# Refining a nanobody against a RusA family endonuclease

The target is a RusA family endonuclease, possibly a single domain of it: MKVFLVIDGEPVGKERPRMNSITKRIYTPNKTRDYEELIKWLYQSKVKYRFTGYIKMTLRCYYSIAKSNSKKIKEQKRNNVLRPNKKPDIDNVVKIIADSLNEIAYKDDTQIVEVVASKYYSDKPRVEVILEDVI

Starting nanobody, numbered sequentially along the chain: QWQLVESGGGLVQAGGSLRLSCTASGFTVRDHSMGWYRQTAGNEREWVAFILLGGMTSYADSVKGRFTISRDNAKNTVYLQMNSLKPEDTAVYYCAARSYGSTTPSWGQGTPVTVSS

Structure prediction before any mutation:
């Protein structure tokens, strides 16, 4: 089985829990929390399949092109001559996607035995998620 | 204890508008991500829209530009404004709520919407 999901918006990476410097409480930043909820809602809304075996995960991460860039730089980014060398790091994007789908797409992300992840620029920032059974 | 109650459904002509309301009791909508689903007879529930804790909204392609989800924390209510209604929008509409970290949404009882041609 092969599942395709698009998460619209700038890629977000898993962040370490933070401490509020005043209250000393541990918290997850609002941006990370919202992105996790977006991933969960989208999968549950669009996908009926749950993976019970080994999984290959493929991510295509599309980062925004800054409006302040020159025309030449924008074209190089659109054509992927230039690739994203900026945050979030691709491993953190893998982690937030994989963690968010626990108990939803699969029981546990330990079932993921292969990961392929790539960074690109696009005028339409997004993360494309492909999950497929490994035979 | 906990309830989600949808209202505002009914019969409307194609091209018309309706506003659905979903009022929560026993919890606050501010602390939950909220969504709307719809279901026609013999089919599974279809996602329509959701609004996240931070206020981000998302819509199914079939309703983009016609439907708007919003939240009124003072009234503990979530709305679905449905404009330019089509016969294919005919369904029972369900409100859903999910607390952060939960995998299981809570559902309302549904409100029927019929769009006549």
């Amino acid at each position: 089985m092969k599942v395709f999901l698009v998460i619209d918006g700038e890629p977000v990476g898993k962040e370490r829990p933070r401490m509020n410097s005043i209250t000393k409480r541990i918290y997850t930043p609002n941006k990370t929390r919202d992105y996790e909820e977006l991933i969960k809602w989208l999968y549950q809304s669009k996908v009926k399949y749950r993976f019970t075996g080994y999984i290959k995960m493929t991510l295509r991460c599309y980062y925004s092109i800054a409006k302040s860039n020159s025309k030449k730089i924008k074209e190089q980014k659109r054509n992927n001559v230039l690739r994203p060398n900026k945050k979030p790091d691709i491993d953190n994007v893998v982690k937030i996607i994989a963690d968010s789908l626990n108990e939803i797409a699969y029981k546990d992300d330990t079932q993921i035995v292969e990961v392929v992840a790539s960074k690109y620029y696009s005028d339409k920032p997004r993360v494309e998620v492909i999950l497929e059974d490994v035979i | 204890q906990w309830q989600l109650v949808e209202s505002g459904g009914g019969l409307v002509q194609a091209g018309g508008s309706l506003r659905l309301s979903c009022t929560a009791s026993g919890f606050t909508v501010r602390d939950h991500s909220m969504g709307w689903y719809r279901q026609t007879a013999g089919n599974e529930r279809e996602w329509v829209a959701f609004i996240l804790l931070g206020g981000m909204t998302s819509y199914a392609d079939s309703v983009k530009g016609r439907f708007t989800i919003s939240r009124d924390n003072a009234k503990n209510t979530v709305y679905l404004q449905m404009n330019s209604l089509k016969p294919e929008d005919t369904a029972v509409y369900y409100c859903a709520a999910r607390s952060y970290g939960s995998t299981t949404p809570s559902w309302g009882q549904g409100t029927p919407v019929t769009v006549s041609s």

Nothing here is measured in a laboratory; all structures and effects on binding are a model's predictions.

## CDR1, CDR2 and CDR3 around target E37 and W41

Step 1. Binder R98, in CDR3, forms a salt bridge with target E37, rests against W41 and hydrogen-bonds to Q44. What does R98->T do?

Result: Predicted affinity falls, and the parent sequence stays. The model cannot place this variant reliably. Threonine is short and uncharged, so it probably cannot replace arginine's reach to the target's acidic E37.

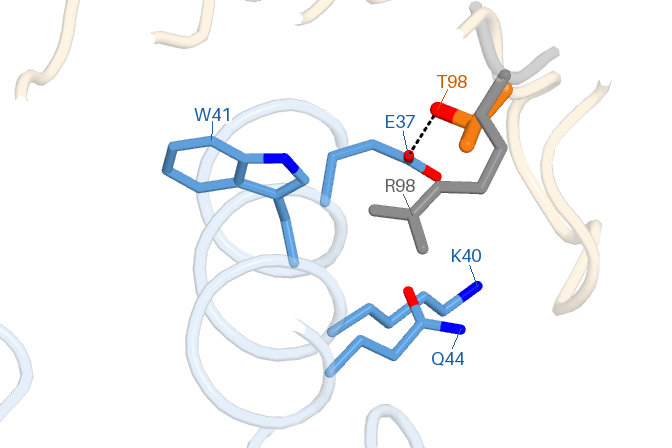
R98->T near target E37, K40, W41 and Q44, with the old side chain gray, the new one orange and target residues blue. Dashes in these pictures mark polar contacts in a single prediction; the text counts only contacts that most of the models share.

Step 2. Binder S33, in CDR1, hydrogen-bonds to target E37 and W41 and lies against the tryptophan. How does S33->M fare?

Result: The substitution is predicted to destabilize the complex and is dropped. No dependable binding arrangement emerges. Methionine lacks serine's hydroxyl and may be too long for the space.

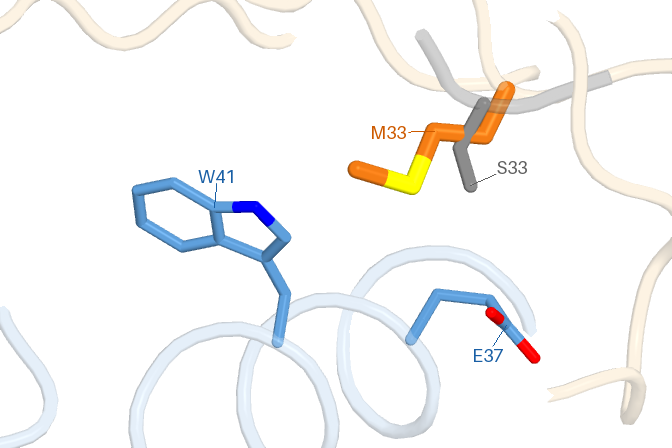
S33->M beside target E37 and W41.

Step 3. Binder S99, in CDR3, only grazes target E37. Does S99->A matter?

Result: Predicted affinity is about the same, so the parent sequence is kept. Alanine makes equally faint contact, suggesting that the hydroxyl contributes little.

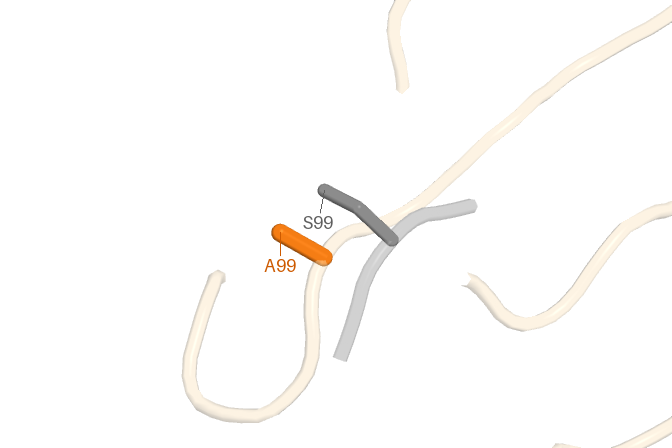
S99->A, with no target residue close enough to draw.

Step 4. Binder F50, in CDR2, lies against target L38, W41 and L42, while binder S99 skims target E37. What follows from F50->Y + S99->R?

Result: The pair leaves predicted affinity essentially unchanged and is not adopted. Y50 keeps target L38 and W41 but loses L42, and R99 finds no lasting partner. Binder S33 gains packing against target E37, while binder Y100 shifts its packing from target E37 to E36. The two substitutions' effects cannot be separated.

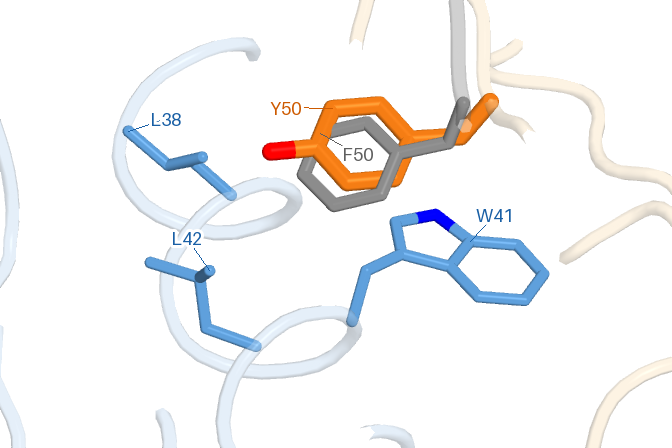
F50->Y among target L38, W41 and L42.

Step 5. Binder R98 engages target E37, W41 and Q44, and its CDR3 neighbor P105 just brushes target W41. What happens with R98->K + P105->I?

Result: Predicted affinity rises, and both substitutions enter the parent sequence. K98 keeps the salt bridge and tryptophan contact but releases target Q44; I105 has no steady contact. Binder W47 now meets target L42, and the backbones of binder G55 and M56 hydrogen-bond to target D34. Meanwhile, binder S33 loses both hydrogen bonds, and binder Y37 stops packing against target W41. The new CDR2 bonds may outweigh these losses, though neither substitution can be credited alone.

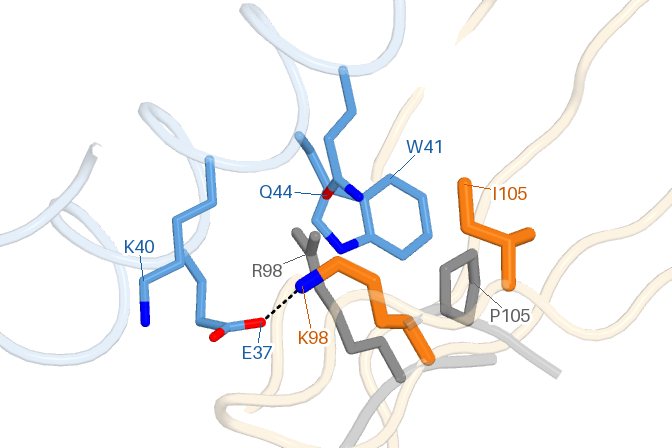
R98->K + P105->I with target E37, K40, W41 and Q44.

## CDR2 and K98 along the target helix

Step 6. Binder M56, in CDR2, lies against target D34 and Y35, and its backbone hydrogen-bonds to D34. What is the effect of M56->L?

Result: Leucine is predicted to destabilize the complex, so methionine stays. L56 still touches target D34 but loses Y35, and the backbone bonds from binder positions 55 and 56 disappear. A shorter, branched side chain may seat the loop less well.

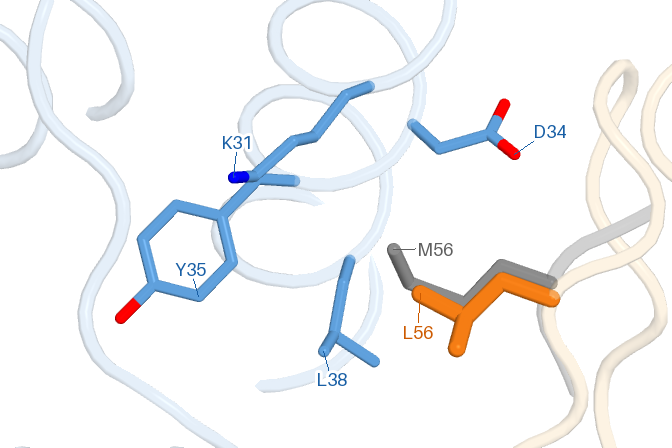
M56->L near target K31, D34, Y35 and L38.

Step 7. With binder M56 still contacting target D34 and Y35, what about the aromatic substitution M56->F?

Result: Predicted affinity falls sharply, and the variant is set aside. F56 rests on target L38 instead, and the same two backbone bonds vanish, although binder Y37 and A96 gain contact with target W41. A rigid ring probably cannot follow methionine's flexible path.

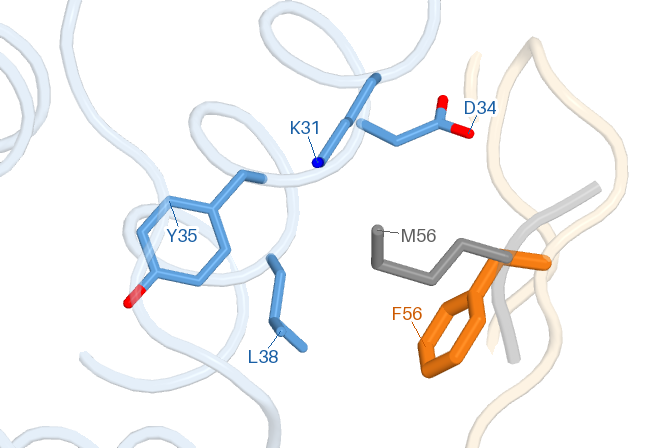
M56->F near target K31, D34, Y35 and L38.

Step 8. Binder L52, in CDR2, nestles against target D34, E37 and L38. How does the complex respond to L52->F?

Result: Predicted affinity holds roughly level, and the parent sequence keeps leucine. F52 preserves those contacts and adds target W41, which binder Y37 also packs against. The site seems to accept a larger hydrophobic group without rewarding it.

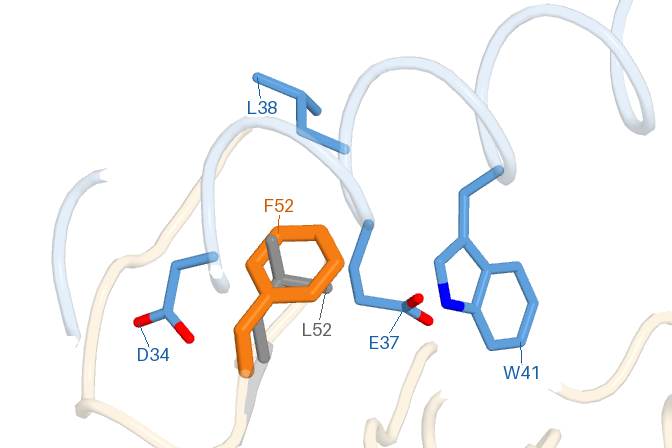
L52->F among target D34, E37, L38 and W41.

Step 9. Binder K98 pairs its charge with target E37 and leans on W41. What does K98->L bring?

Result: It is predicted to destabilize the complex greatly and is discarded. The model settles on no trustworthy placement. Together with the threonine variant, this suggests that the position needs a long, positively charged side chain.

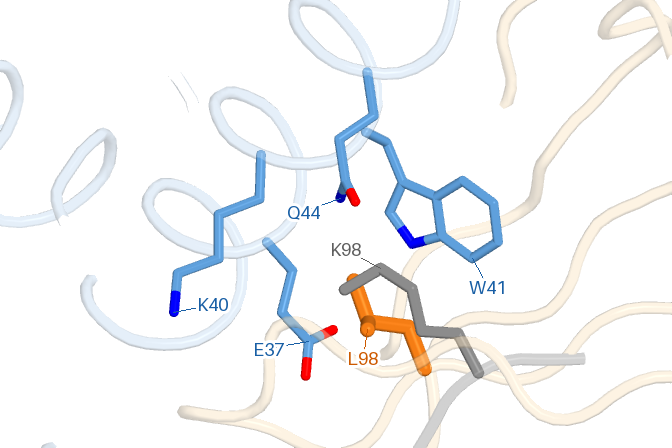
K98->L near target E37, K40, W41 and Q44.

Step 10. Binder L53, in CDR2, rests against target R33. What happens with L53->D?

Result: Predicted affinity falls, leaving the parent sequence as it is. D53 forms a salt bridge with target R33 but also sits near the negative D34. Repulsion and the cost of stripping water from a charge may outweigh both the bridge and new packing by binder Y37 and T103 on target W41 and E103, respectively.

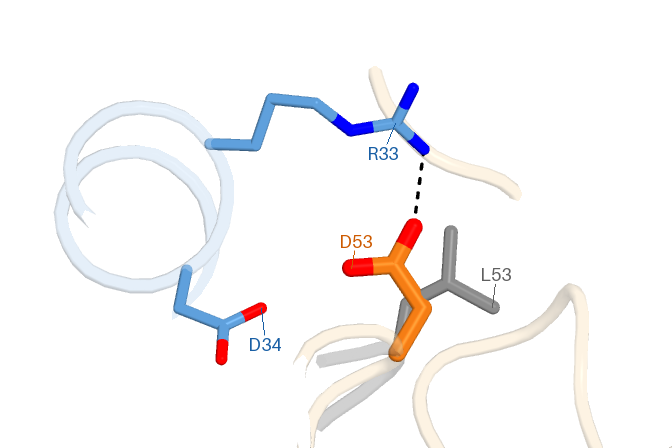
L53->D beside target R33 and D34.

Step 11. Starting again from binder L53 against target R33, what does the isomeric substitution L53->I do?

Result: Isoleucine is predicted to stabilize the complex and joins the parent sequence. Packing against target R33 gives way to a backbone hydrogen bond with D34, while binder W47 loses contact with target S45. Branching nearer the backbone may favor a loop shape suited to that bond.

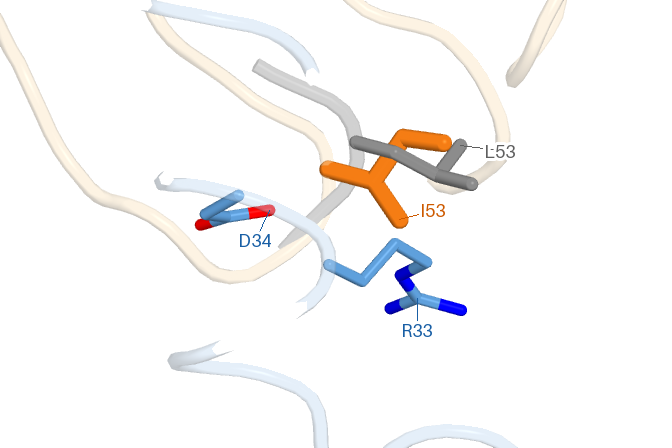
L53->I beside target R33 and D34.

Step 12. Binder M56 now touches target D34, Y35 and L38 and retains its backbone bond to D34. How does M56->L behave in this setting?

Result: Predicted affinity falls steeply, and methionine remains. L56 hardly reaches target D34 and L38, the backbone bonds from binder positions 55 and 56 are lost, and binder S58 leaves target L38. Every replacement here removes those bonds, suggesting that methionine's side chain positions the loop.

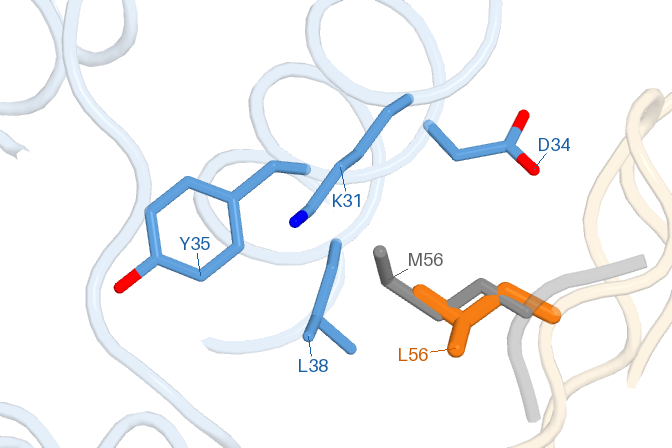
M56->L in the I53 background, near target K31, D34, Y35 and L38.

## The loops facing target R33 through W41

Step 13. In CDR3, binder K98 forms a salt bridge with target E37 and touches W41, while binder G101 bonds to E37 through its backbone. What comes of K98->Y + G101->N?

Result: The pair is predicted to destabilize the complex severely and is not kept. No reliable bound structure is found. Losing the positive charge is a plausible cause, but losing glycine's flexibility could also contribute.

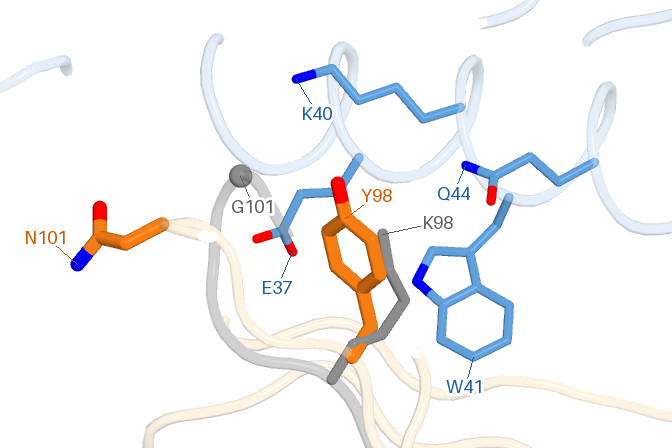
K98->Y + G101->N near target E37, K40, W41 and Q44.

Step 14. Binder A96, in CDR3, makes only glancing contact with target W41. What does A96->Y change?

Result: Predicted affinity falls by a wide margin, so alanine stays. Y96 finds no steady partner, and the nanobody shifts on the target. Binder W47 trades target L42 for W41, binder S33 leaves target W41, and binder Y37 loses its hydrogen bond to target S45. The large ring probably does not fit the original arrangement.

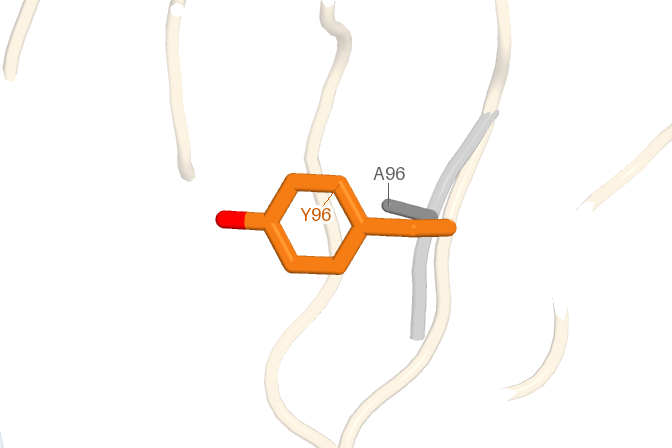
A96->Y, with the old binder laid onto the new pose and no target residue close enough to draw.

Step 15. Binder S33 now simply rests against target W41. How does S33->W turn out?

Result: Tryptophan is predicted to destabilize the complex strongly and is rejected. The modelled placement is too uncertain to read contacts from. As with methionine, crowding is a likely explanation.

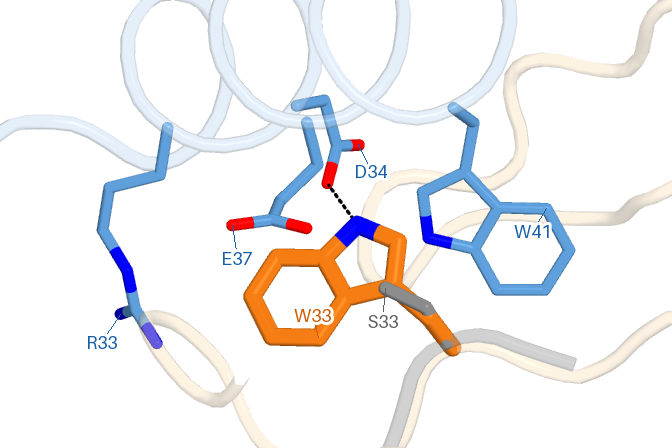
S33->W near target R33, D34, E37 and W41.

Step 16. Binder L52 lies against target D34, E37 and L38. What follows from the polar substitution L52->N?

Result: There is a large fall in predicted affinity, and leucine is retained. The model yields no convincing complex. Since phenylalanine is tolerated, this position probably needs nonpolar bulk, even though two of its target neighbors are acidic.

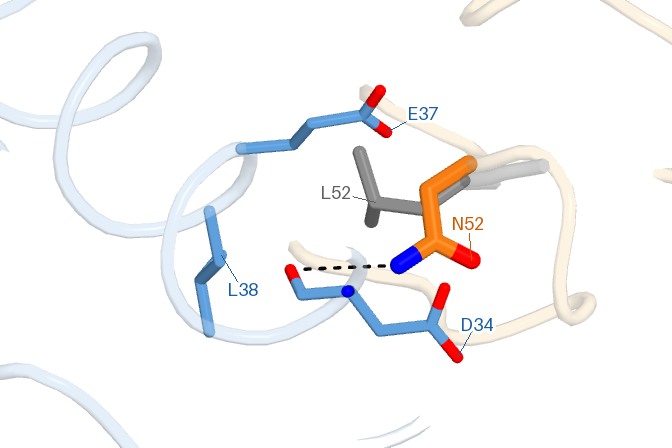
L52->N among target D34, E37 and L38.

Step 17. Binder S33 still touches only target W41. What is the effect of S33->N?

Result: Predicted affinity rises, and N33 enters the parent sequence. Asparagine keeps the tryptophan contact and adds a hydrogen bond to target E37. Its amide seems to reach the carboxylate without the bulk of methionine or tryptophan.

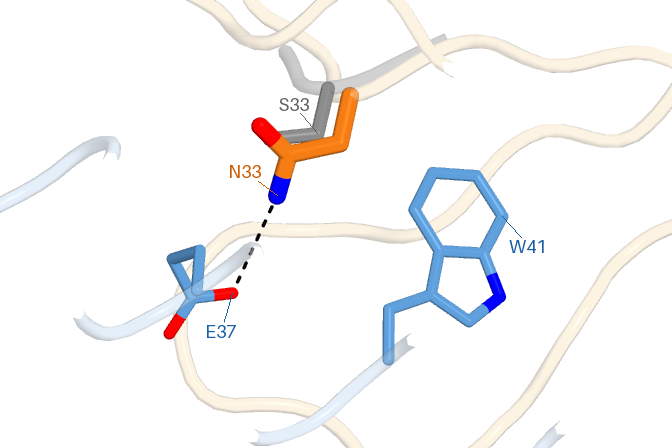
S33->N beside target E37 and W41.

Step 18. Binder Y100, in CDR3, lies across target R33 and E37. What does Y100->K do?

Result: Predicted affinity scarcely moves, and tyrosine stays. K100 still touches target E37 but brings its positive charge near target R33. Attraction to one and repulsion from the other may roughly cancel.

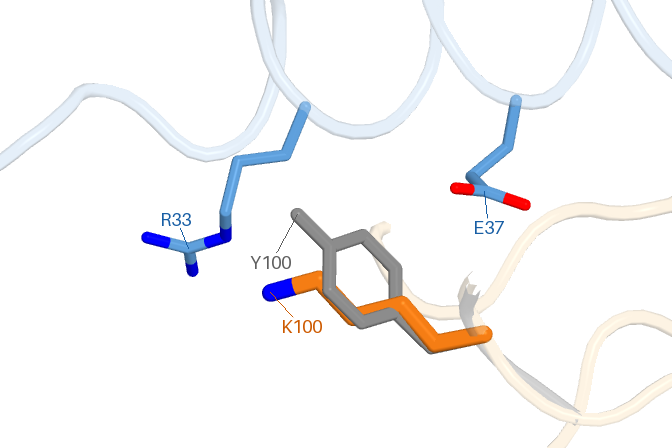
Y100->K beside target R33 and E37.

## The whole interface

The best design carries S33->N + L53->I + R98->K + P105->I, and its predicted affinity is far above that of the starting nanobody.

Final sequence: QWQLVESGGGLVQAGGSLRLSCTASGFTVRDHNMGWYRQTAGNEREWVAFILIGGMTSYADSVKGRFTISRDNAKNTVYLQMNSLKPEDTAVYYCAAKSYGSTTISWGQGTPVTVSS

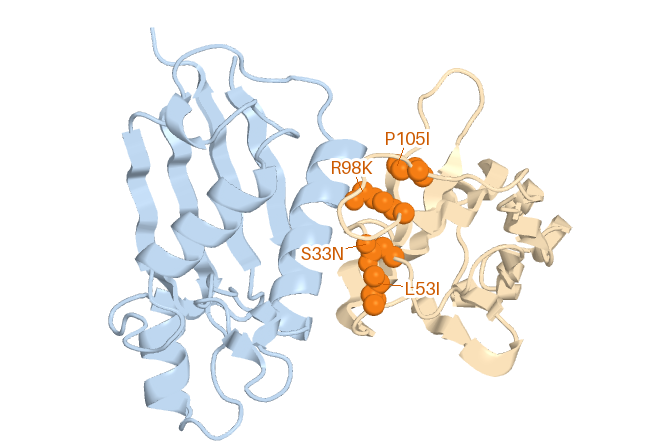
The final complex, with the target pale blue, the binder pale orange and side chains that differ from the start as orange spheres.

The confidently modelled interface centers on one target helix. At target E37 and W41, the predictions favor a long, positive side chain at binder position 98 and a compact hydrogen-bonding one at 33, with lysine and asparagine in the best design. Around target D34 and L38, they favor a hydrophobic residue at binder position 52, isoleucine at 53 and flexible methionine at 56, which appears to help the backbone of binder residues 54 to 56 bond to target D34.

Farther along the helix, binder Y37, W47 and F50 cover target W41, L42, S45 and K46, while the backbones of binder G101 and T103 bond to target E37 and Q44, respectively. Binder positions 99 and 100 tolerate the substitutions tried without predicted gain.

The predictions argue against removing the charge at binder position 98, placing large side chains at 33 or 96, making 52 polar, exchanging M56 for a branched or aromatic residue, or putting an acid at 53 beside target D34.